# Engineering an antibody Fv against a Minwuia S4 domain protein

The target was an RNA-binding S4 domain-containing protein from Minwuia: MTESAIRIDLWLWYARLFKSRSLAAKAVKGTRFRINKRVVTKPSQTIRPGDVLTFPRGDDVCVIEVVQIGARRGPTSEARGLYRDLAAHDAG

The starting Fv comprised heavy-chain (HC) and light-chain (LC) variable domains: VH: QVQLQESGPGLVQPSQSLSITCTVSGFSVTRYTDHWVRQSPGKGLEWLGVINNKGASLYNAAFISRLSISKDNSKSQVFFKMNSLQTNDTAIYFCVRVVKGEKKKQYWGQGTLVTVSA VL: DVLMTQTPLSLPVSLGDQASISCRSSQTLDYYEGPEYLEWYLQKPGQSPKLLIYKVSNRASGVPDRFSGSGSGTDFTLKISRVEAADLGVYYCFQADLPPYTFGGGTKLEIK

Folding the sequences together gives this model.
């Protein structure tokens, strides 16, 4: 399967993790945002399926795997399908 | 009963490093974050950083060049290290465990006073 | 950084009164999808802060229903419907929406 890449700021907006692409870009520049353990600061940094992102969300630090790059900022159900939560709660 | 206890040096000289250990006792859940907050007369309450149960951390940008948060889950300990202390770093330092659930629960240590004396 | 401005700085009340404390952020707290990450804390003398309200309006475990939070965007309010002696102390708002996370300067709730 051939994989495409997408800018991280655009993908974060598609995934509904940030309310706007500009806010996603600001978060990437202003925090210790990570792709696969490497700290990144460029919002234009590309990602692809299989990449692991570590970043803040409220009072938590999220660890997610990119599942799909998506094509748009769709409804919540579509957006939740773009990633898998790797720091997920246990069964409880 | 979850309890948090900070253990720190009390008195530190300027330019020295600060190390505080937060020891957590009681049963813990698998999803939580541990935060560090300090309180001083000049700056009030300041959030310093966070580490989650998997060891991923985030620091307040004003402190990122001199702050390190780490943990040892086998000992139920969270470590706070801050370099290059100055007198305005004098504060009460708290560790805080935040547990996710149907209702948010927080557990605060009693705090440890760190005085940076010129 | 997001500045959190609380008013009033001091709020004298009689027991049984309603109290209202305001918190205003210097930027809209709309960084992430979902409710704003806006919290309220009470700190009594010699004690650590205690979480009262999270995500604007949700009461933390063990917090009585006479505490309520509201607001959106930049303007947030904590209300106490019937002040009791146990409610006296300093109240802080806190935003965990836009790093670095920041506290307000505090509002002292005290007896007239």

All structures and binding effects described here were inferred by computation, not observed in experiments. Numbering is sequential along each chain, and residues without an HC or LC label belong to the target.

The site centered on the target segment from P56 to V61, which included the acidic pair D59 and D60. The HC met this pair and reached toward H89 and D90. The LC met the same segment and extended across F18, L23 and the basic residues K19, K26 and R73. Each mutant was compared with the template, the best design up to that point.

## HC T33N and HC V50L

HC T33 hydrogen-bonded to the D59 backbone and lay against D60, while HC V50 touched V61. Substituting asparagine and leucine was predicted to be neutral. Both kept the old contacts, with HC N33 adding a hydrogen bond to D60 and HC L50 also reaching that residue. The extra contacts brought no evident benefit, and the template stayed.

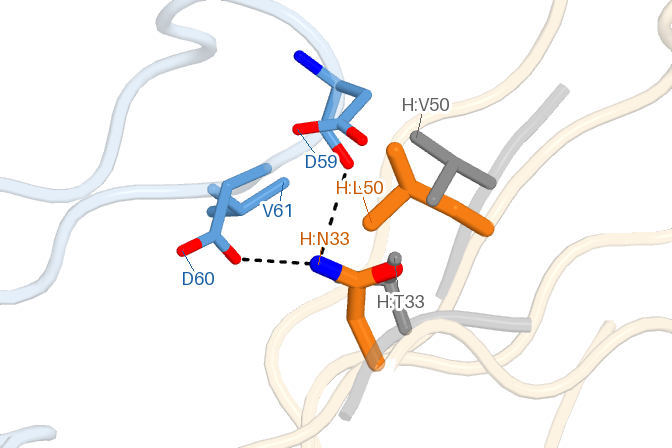
HC T33N and HC V50L beside D59, D60 and V61, with old side chains gray, new ones orange and target residues blue. Only one of the repeated predictions is pictured each time, with dashes for its possible hydrogen bonds; a bond that most other predictions lack is treated as absent in the text.

## HC K54I and LC P99I

HC K54 only grazed L86, and LC P99 rested on T31 and P56. With isoleucine at both positions, the mutant scored far above the template and replaced it. HC I54 settled against V63, A87 and H89, and neighboring HC N53 gained a hydrogen bond to the A87 backbone. HC K100 switched its salt bridge from D59 to D60, while LC I99 kept the proline's partners. A branched hydrocarbon probably suited nonpolar V63 and A87 better than a charged lysine did, although neither substitution was tested alone.

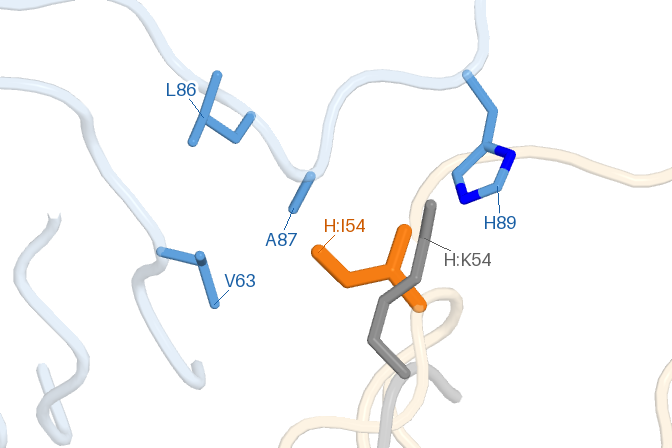
HC K54I with V63, L86, A87 and H89.

## LC E33A

LC E33 formed a salt bridge with R73 and leaned on K19. Truncation to alanine left the prediction essentially unchanged and was not retained. LC A33 made only glancing contacts, but LC Y31 gained a hydrogen bond to K26. Either the salt bridge contributed little or new contacts elsewhere compensated.

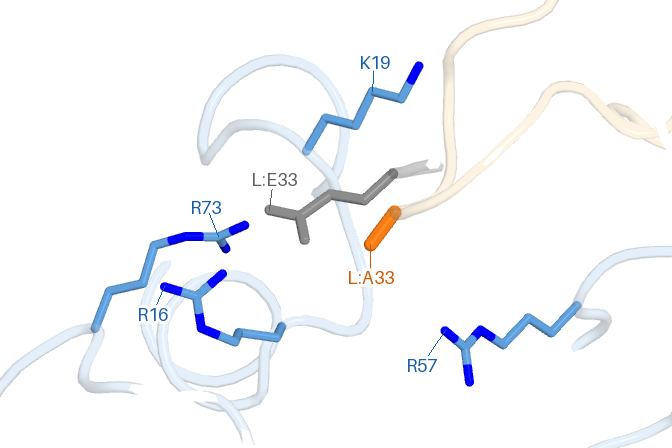
LC E33A among R16, K19, R57 and R73.

## HC A56K and LC Y101N

HC A56 sat loosely near R34, T54, V61 and V63. LC Y101 covered G58 and D59 and hydrogen-bonded to the G58 backbone. This mutant came out behind in the prediction. HC K56 reached V63, but LC N101 scarcely met G58, and LC A96 lost contact with D59. Removing an aromatic ring from the center of the site was a plausible cause, though the added lysine may also have contributed.

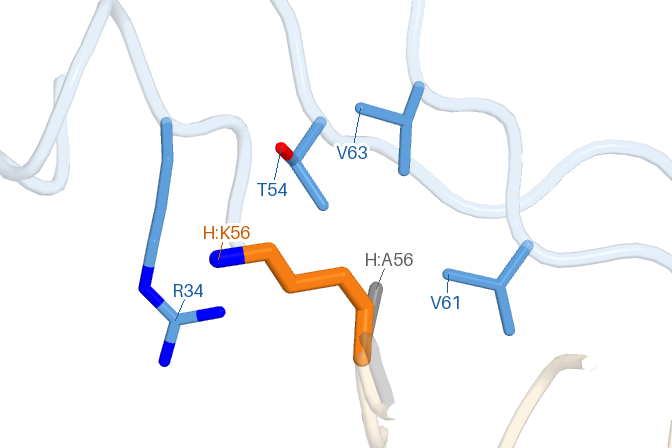
HC A56K near R34, T54, V61 and V63.

## HC V50L and LC Q27A

HC V50 contacted V61, and LC Q27 brushed K26. Together, the substitutions were expected to hurt. HC L50 still met V61, LC A27 had no lasting partner, and HC T33 traded its hydrogen bond to the D59 backbone for one to D60. Because the same leucine had been tolerated in the first mutant, the cause was unclear.

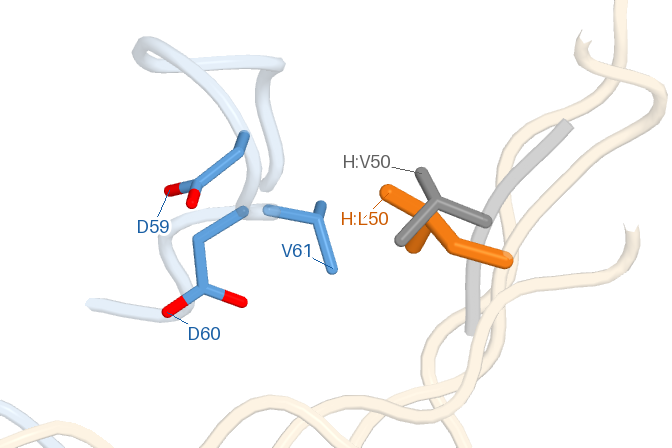
HC V50L alongside D59, D60 and V61.

## LC Y31M

LC Y31 lay against F18, K26 and A27, with a main-chain hydrogen bond to K19. The methionine mutant was predicted to bind more tightly and became the template. LC M31 preserved the hydrogen bond and the F18 contact, and engaged L23 in place of K26 and A27. This single substitution accounted for the gain, probably because a flexible, nonpolar side chain fitted the F18 and L23 surface better than a rigid ring.

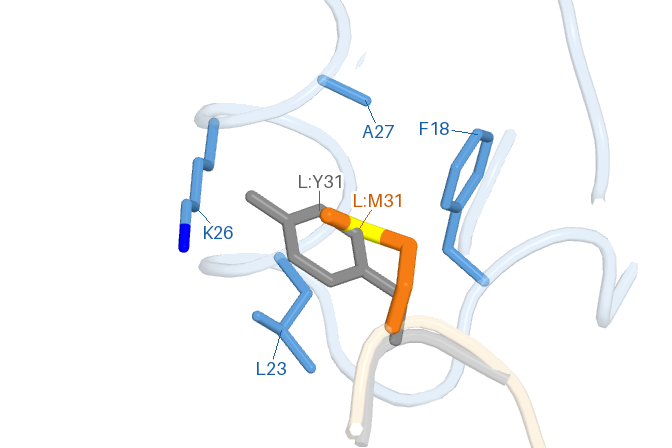
LC Y31M with F18, L23, K26 and A27.

## HC H35R and HC N53V

HC H35 and HC N53 hydrogen-bonded to the backbones of D59 and A87, respectively. Replacing them with arginine and valine was predicted to be deleterious. Both bonds disappeared, and the new residues hardly reached the target. Valine has no polar side-chain group, and arginine was perhaps too long for the space, so either could have been responsible.

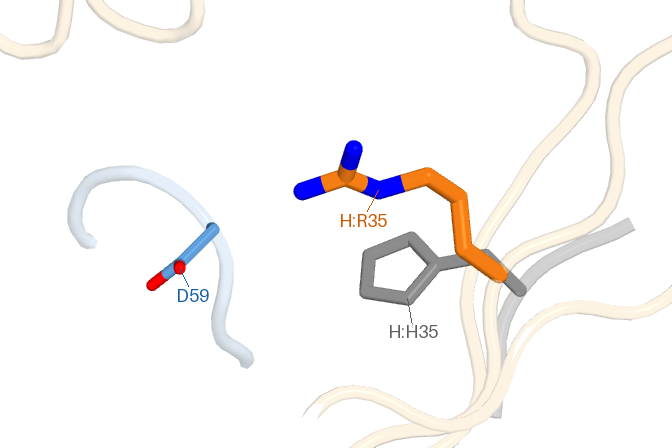
HC H35R next to D59.

## HC T30L and LC I99N

HC T30 touched H89, while LC I99 rested on T31 and P56. The double mutant scored below the template. HC L30 kept its contact, whereas LC N99 disengaged and LC Y101 lost touch with D59. A polar amide may have been poorly suited to the surface around P56, but its effect was not separated from that of the leucine.

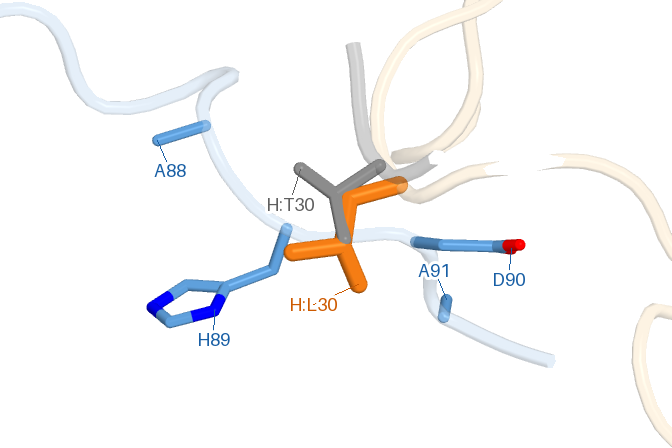
HC T30L near A88, H89, D90 and A91.

## LC Y32G and LC E33Q

LC Y32 contacted F18, R57 and G58, and LC E33 formed salt bridges with R16 and R73. With glycine and glutamine in their places, the mutant scored about level with the template, which was kept. The LC G32 backbone hydrogen-bonded to K19, LC Q33 bonded to the R16 backbone, and LC D30 paired with K26. The loop seemed to offset its losses by finding other partners.

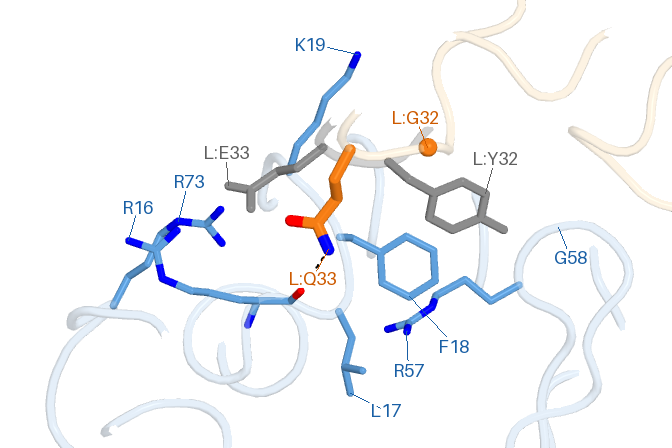
LC Y32G and LC E33Q amid R16, F18, K19, R57, G58 and R73.

## HC K100R and LC Y101F

HC K100 paired with D60, and LC Y101 hydrogen-bonded to the G58 backbone. These conservative substitutions were expected neither to help nor to hurt, and were set aside. HC R100 maintained the salt bridge, while LC F101 lost the hydrogen bond but still covered G58 and D59. Taken with the earlier asparagine mutant, this suggested that the ring mattered more than its hydroxyl.

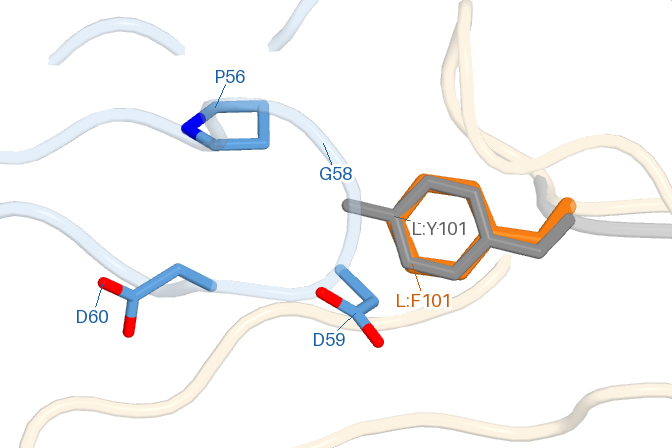
LC Y101F with P56, G58, D59 and D60.

## HC T30S and HC R31K

HC T30 contacted H89, and HC R31 formed salt bridges with D60 and D85 while touching A87. The prediction hardly moved with serine and lysine, so the template stood. HC S30 only skimmed D90, and HC K100 lost its bridge to D60. HC K31 held both acidic partners, however, suggesting that either positive side chain could serve.

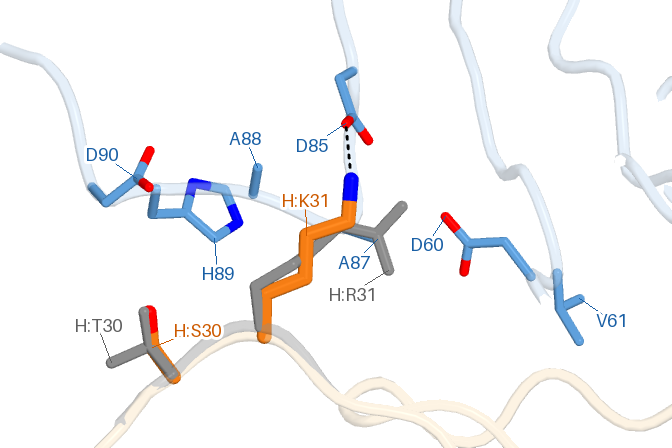
HC T30S and HC R31K near D60, D85, A87, H89 and D90.

## HC T33Q

In this template, HC T33 lay against D60. Glutamine was predicted to be neutral and was not adopted. Like asparagine before it, HC Q33 added a hydrogen bond to D60. Such a bond may only repay the cost of stripping water from the two polar groups.

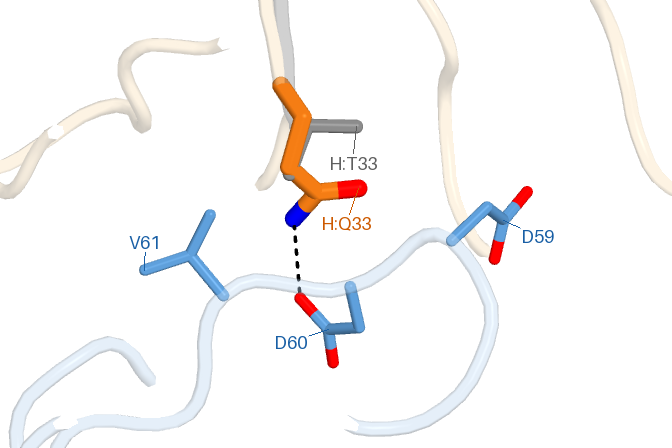
HC T33Q beside D59, D60 and V61.

## LC A96L and LC I99G

LC A96 touched D59, and LC I99 met T31 and P56. Enlarging the first and removing the side chain of the second came out even in the prediction, leaving the template in place. LC L96 spread over G58 and D59, and HC V98 also reached D59, while LC G99 retained little contact. Gains and losses may have balanced, or the isoleucine may have been dispensable.

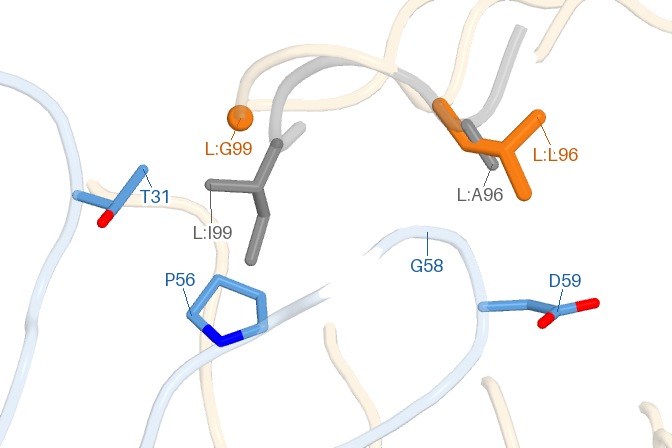
LC A96L and LC I99G with T31, P56, G58 and D59.

## HC I54P and LC D30S

HC I54 sat against V63 and A87, whereas LC D30 only grazed K19 and L23. This mutant was predicted to bind far more weakly. LC S30 behaved much like the aspartate, but HC P54 lost its hold on the target. The hydrogen bonds from HC N53 to A87 and from LC Y32 to G58 also vanished. Proline was the likelier cause, since it removed hydrophobic packing and could have distorted the loop.

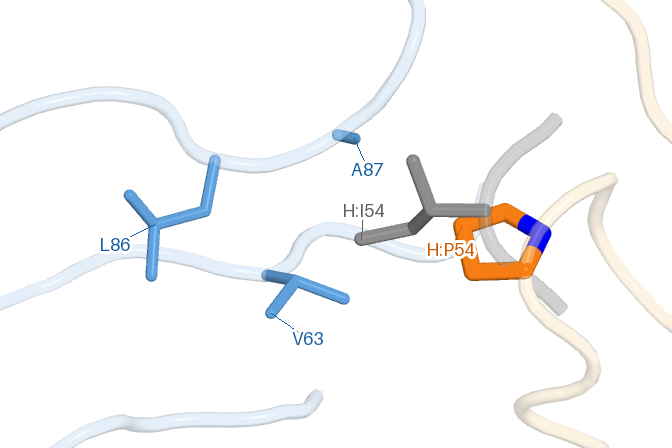
HC I54P near V63, L86 and A87.

## HC R31G and HC N52D

HC R31 bridged D60 and D85, and HC N52 hydrogen-bonded to the V61 backbone. The glycine and aspartate mutant scored far below the template. The salt bridges and the hydrogen bond were all lost, although HC D52 still touched V61. Each substitution also made the Fv more negative beside an acidic surface, which probably compounded the loss.

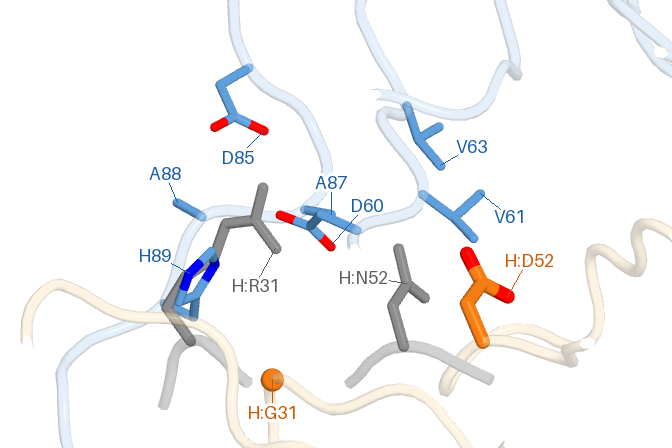
HC R31G and HC N52D with D60, V61, D85, A87 and H89.

## LC A96N and LC L98D

LC A96 contacted D59, and LC L98 lay just within reach of T31. Making both polar had little predicted effect, and the template was unchanged. LC N96 shifted onto G58, HC V98 picked up D59, and LC D98 merely brushed K26. Both LC positions appeared tolerant of substitution.

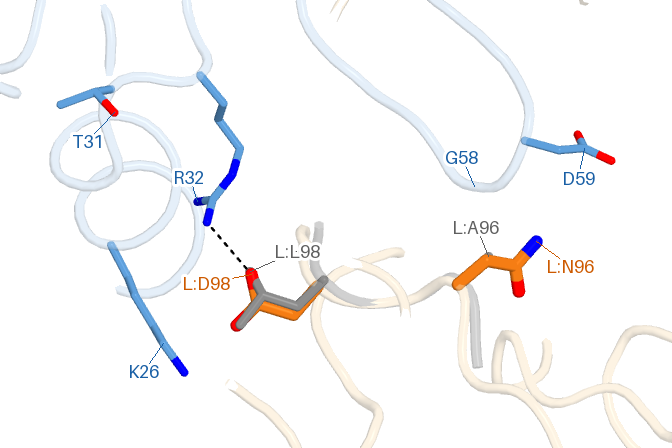
LC A96N and LC L98D among K26, T31, R32, G58 and D59.

## HC L58F and LC E33D

HC L58 rested on P56 and V61, while LC E33 paired with R16 and R73 and touched K19. The mutant came out ahead in the prediction and became the template. HC F58 kept the leucine's partners and extended over R34, T54 and F55. LC D33 preserved the salt bridges but left K19. Broader packing by the aromatic ring was the likelier explanation, although a contribution from the shorter acid could not be excluded.

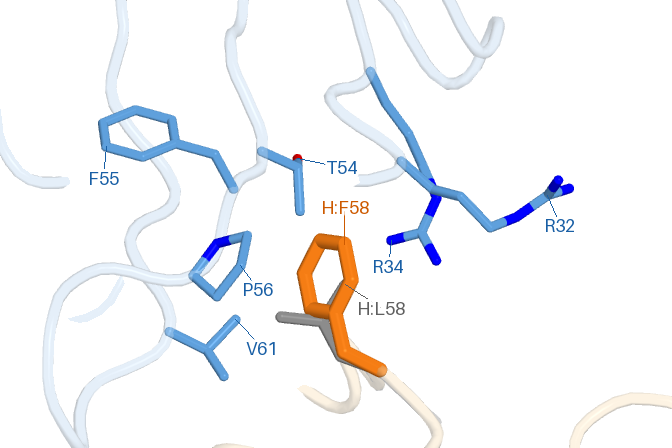
HC L58F with R32, R34, T54, F55, P56 and V61.

## LC Q27D

LC Q27 made only marginal contact with K26. Aspartate was predicted to be neutral and was not carried forward. LC D27 did form a salt bridge with K26, but an ion pair at the edge of an interface competes with water and probably added little.

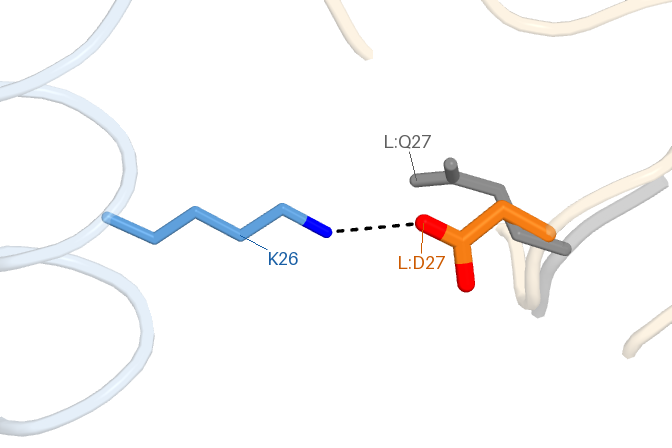
LC Q27D beside K26.

## The resulting Fv

The best design carried HC K54I, HC L58F, LC Y31M, LC E33D and LC P99I. It scored far above the starting Fv, and its interface was modelled with confidence.

Its sequence was: VH: QVQLQESGPGLVQPSQSLSITCTVSGFSVTRYTDHWVRQSPGKGLEWLGVINNIGASFYNAAFISRLSISKDNSKSQVFFKMNSLQTNDTAIYFCVRVVKGEKKKQYWGQGTLVTVSA VL: DVLMTQTPLSLPVSLGDQASISCRSSQTLDMYDGPEYLEWYLQKPGQSPKLLIYKVSNRASGVPDRFSGSGSGTDFTLKISRVEAADLGVYYCFQADLIPYTFGGGTKLEIK

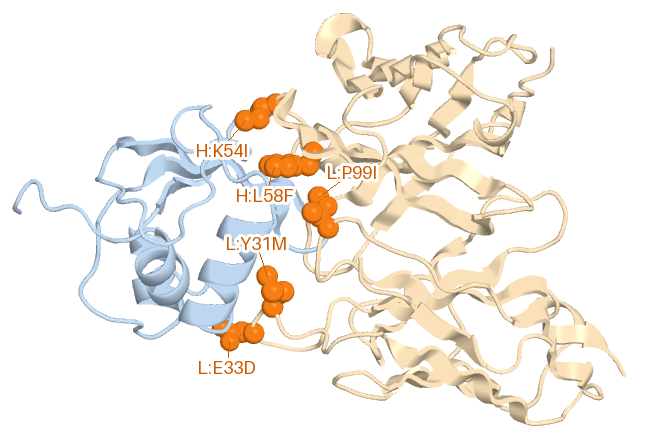
The final complex, with the target pale blue, the Fv pale orange and the substituted side chains as orange spheres.

## What the target favored in a binder

The predictions favored nonpolar side chains on the patches flanking the central segment: isoleucine at HC 54 against V63 and A87, phenylalanine at HC 58 across T54 to P56, and methionine at LC 31 against F18 and L23. Only the methionine was tested alone.

At the acidic center, they favored a positive residue at HC 31 for D60 and D85, and an aromatic ring at LC 101 over G58. They also favored keeping HC H35, HC N52 and HC N53, which hydrogen-bonded to the target backbone. These preferences were inferred from paired substitutions.

The changes to avoid, on the same paired evidence, were proline at HC 54, loss of positive charge at HC 31, an acid at HC 52, arginine at HC 35, valine at HC 53, and asparagine at LC 99 or LC 101. LC 33 and LC 96 accepted varied side chains, and extra polar contacts from HC 33 or LC 27 brought no predicted gain. Overall, the predictions favored a closer hydrophobic fit around an intact polar center.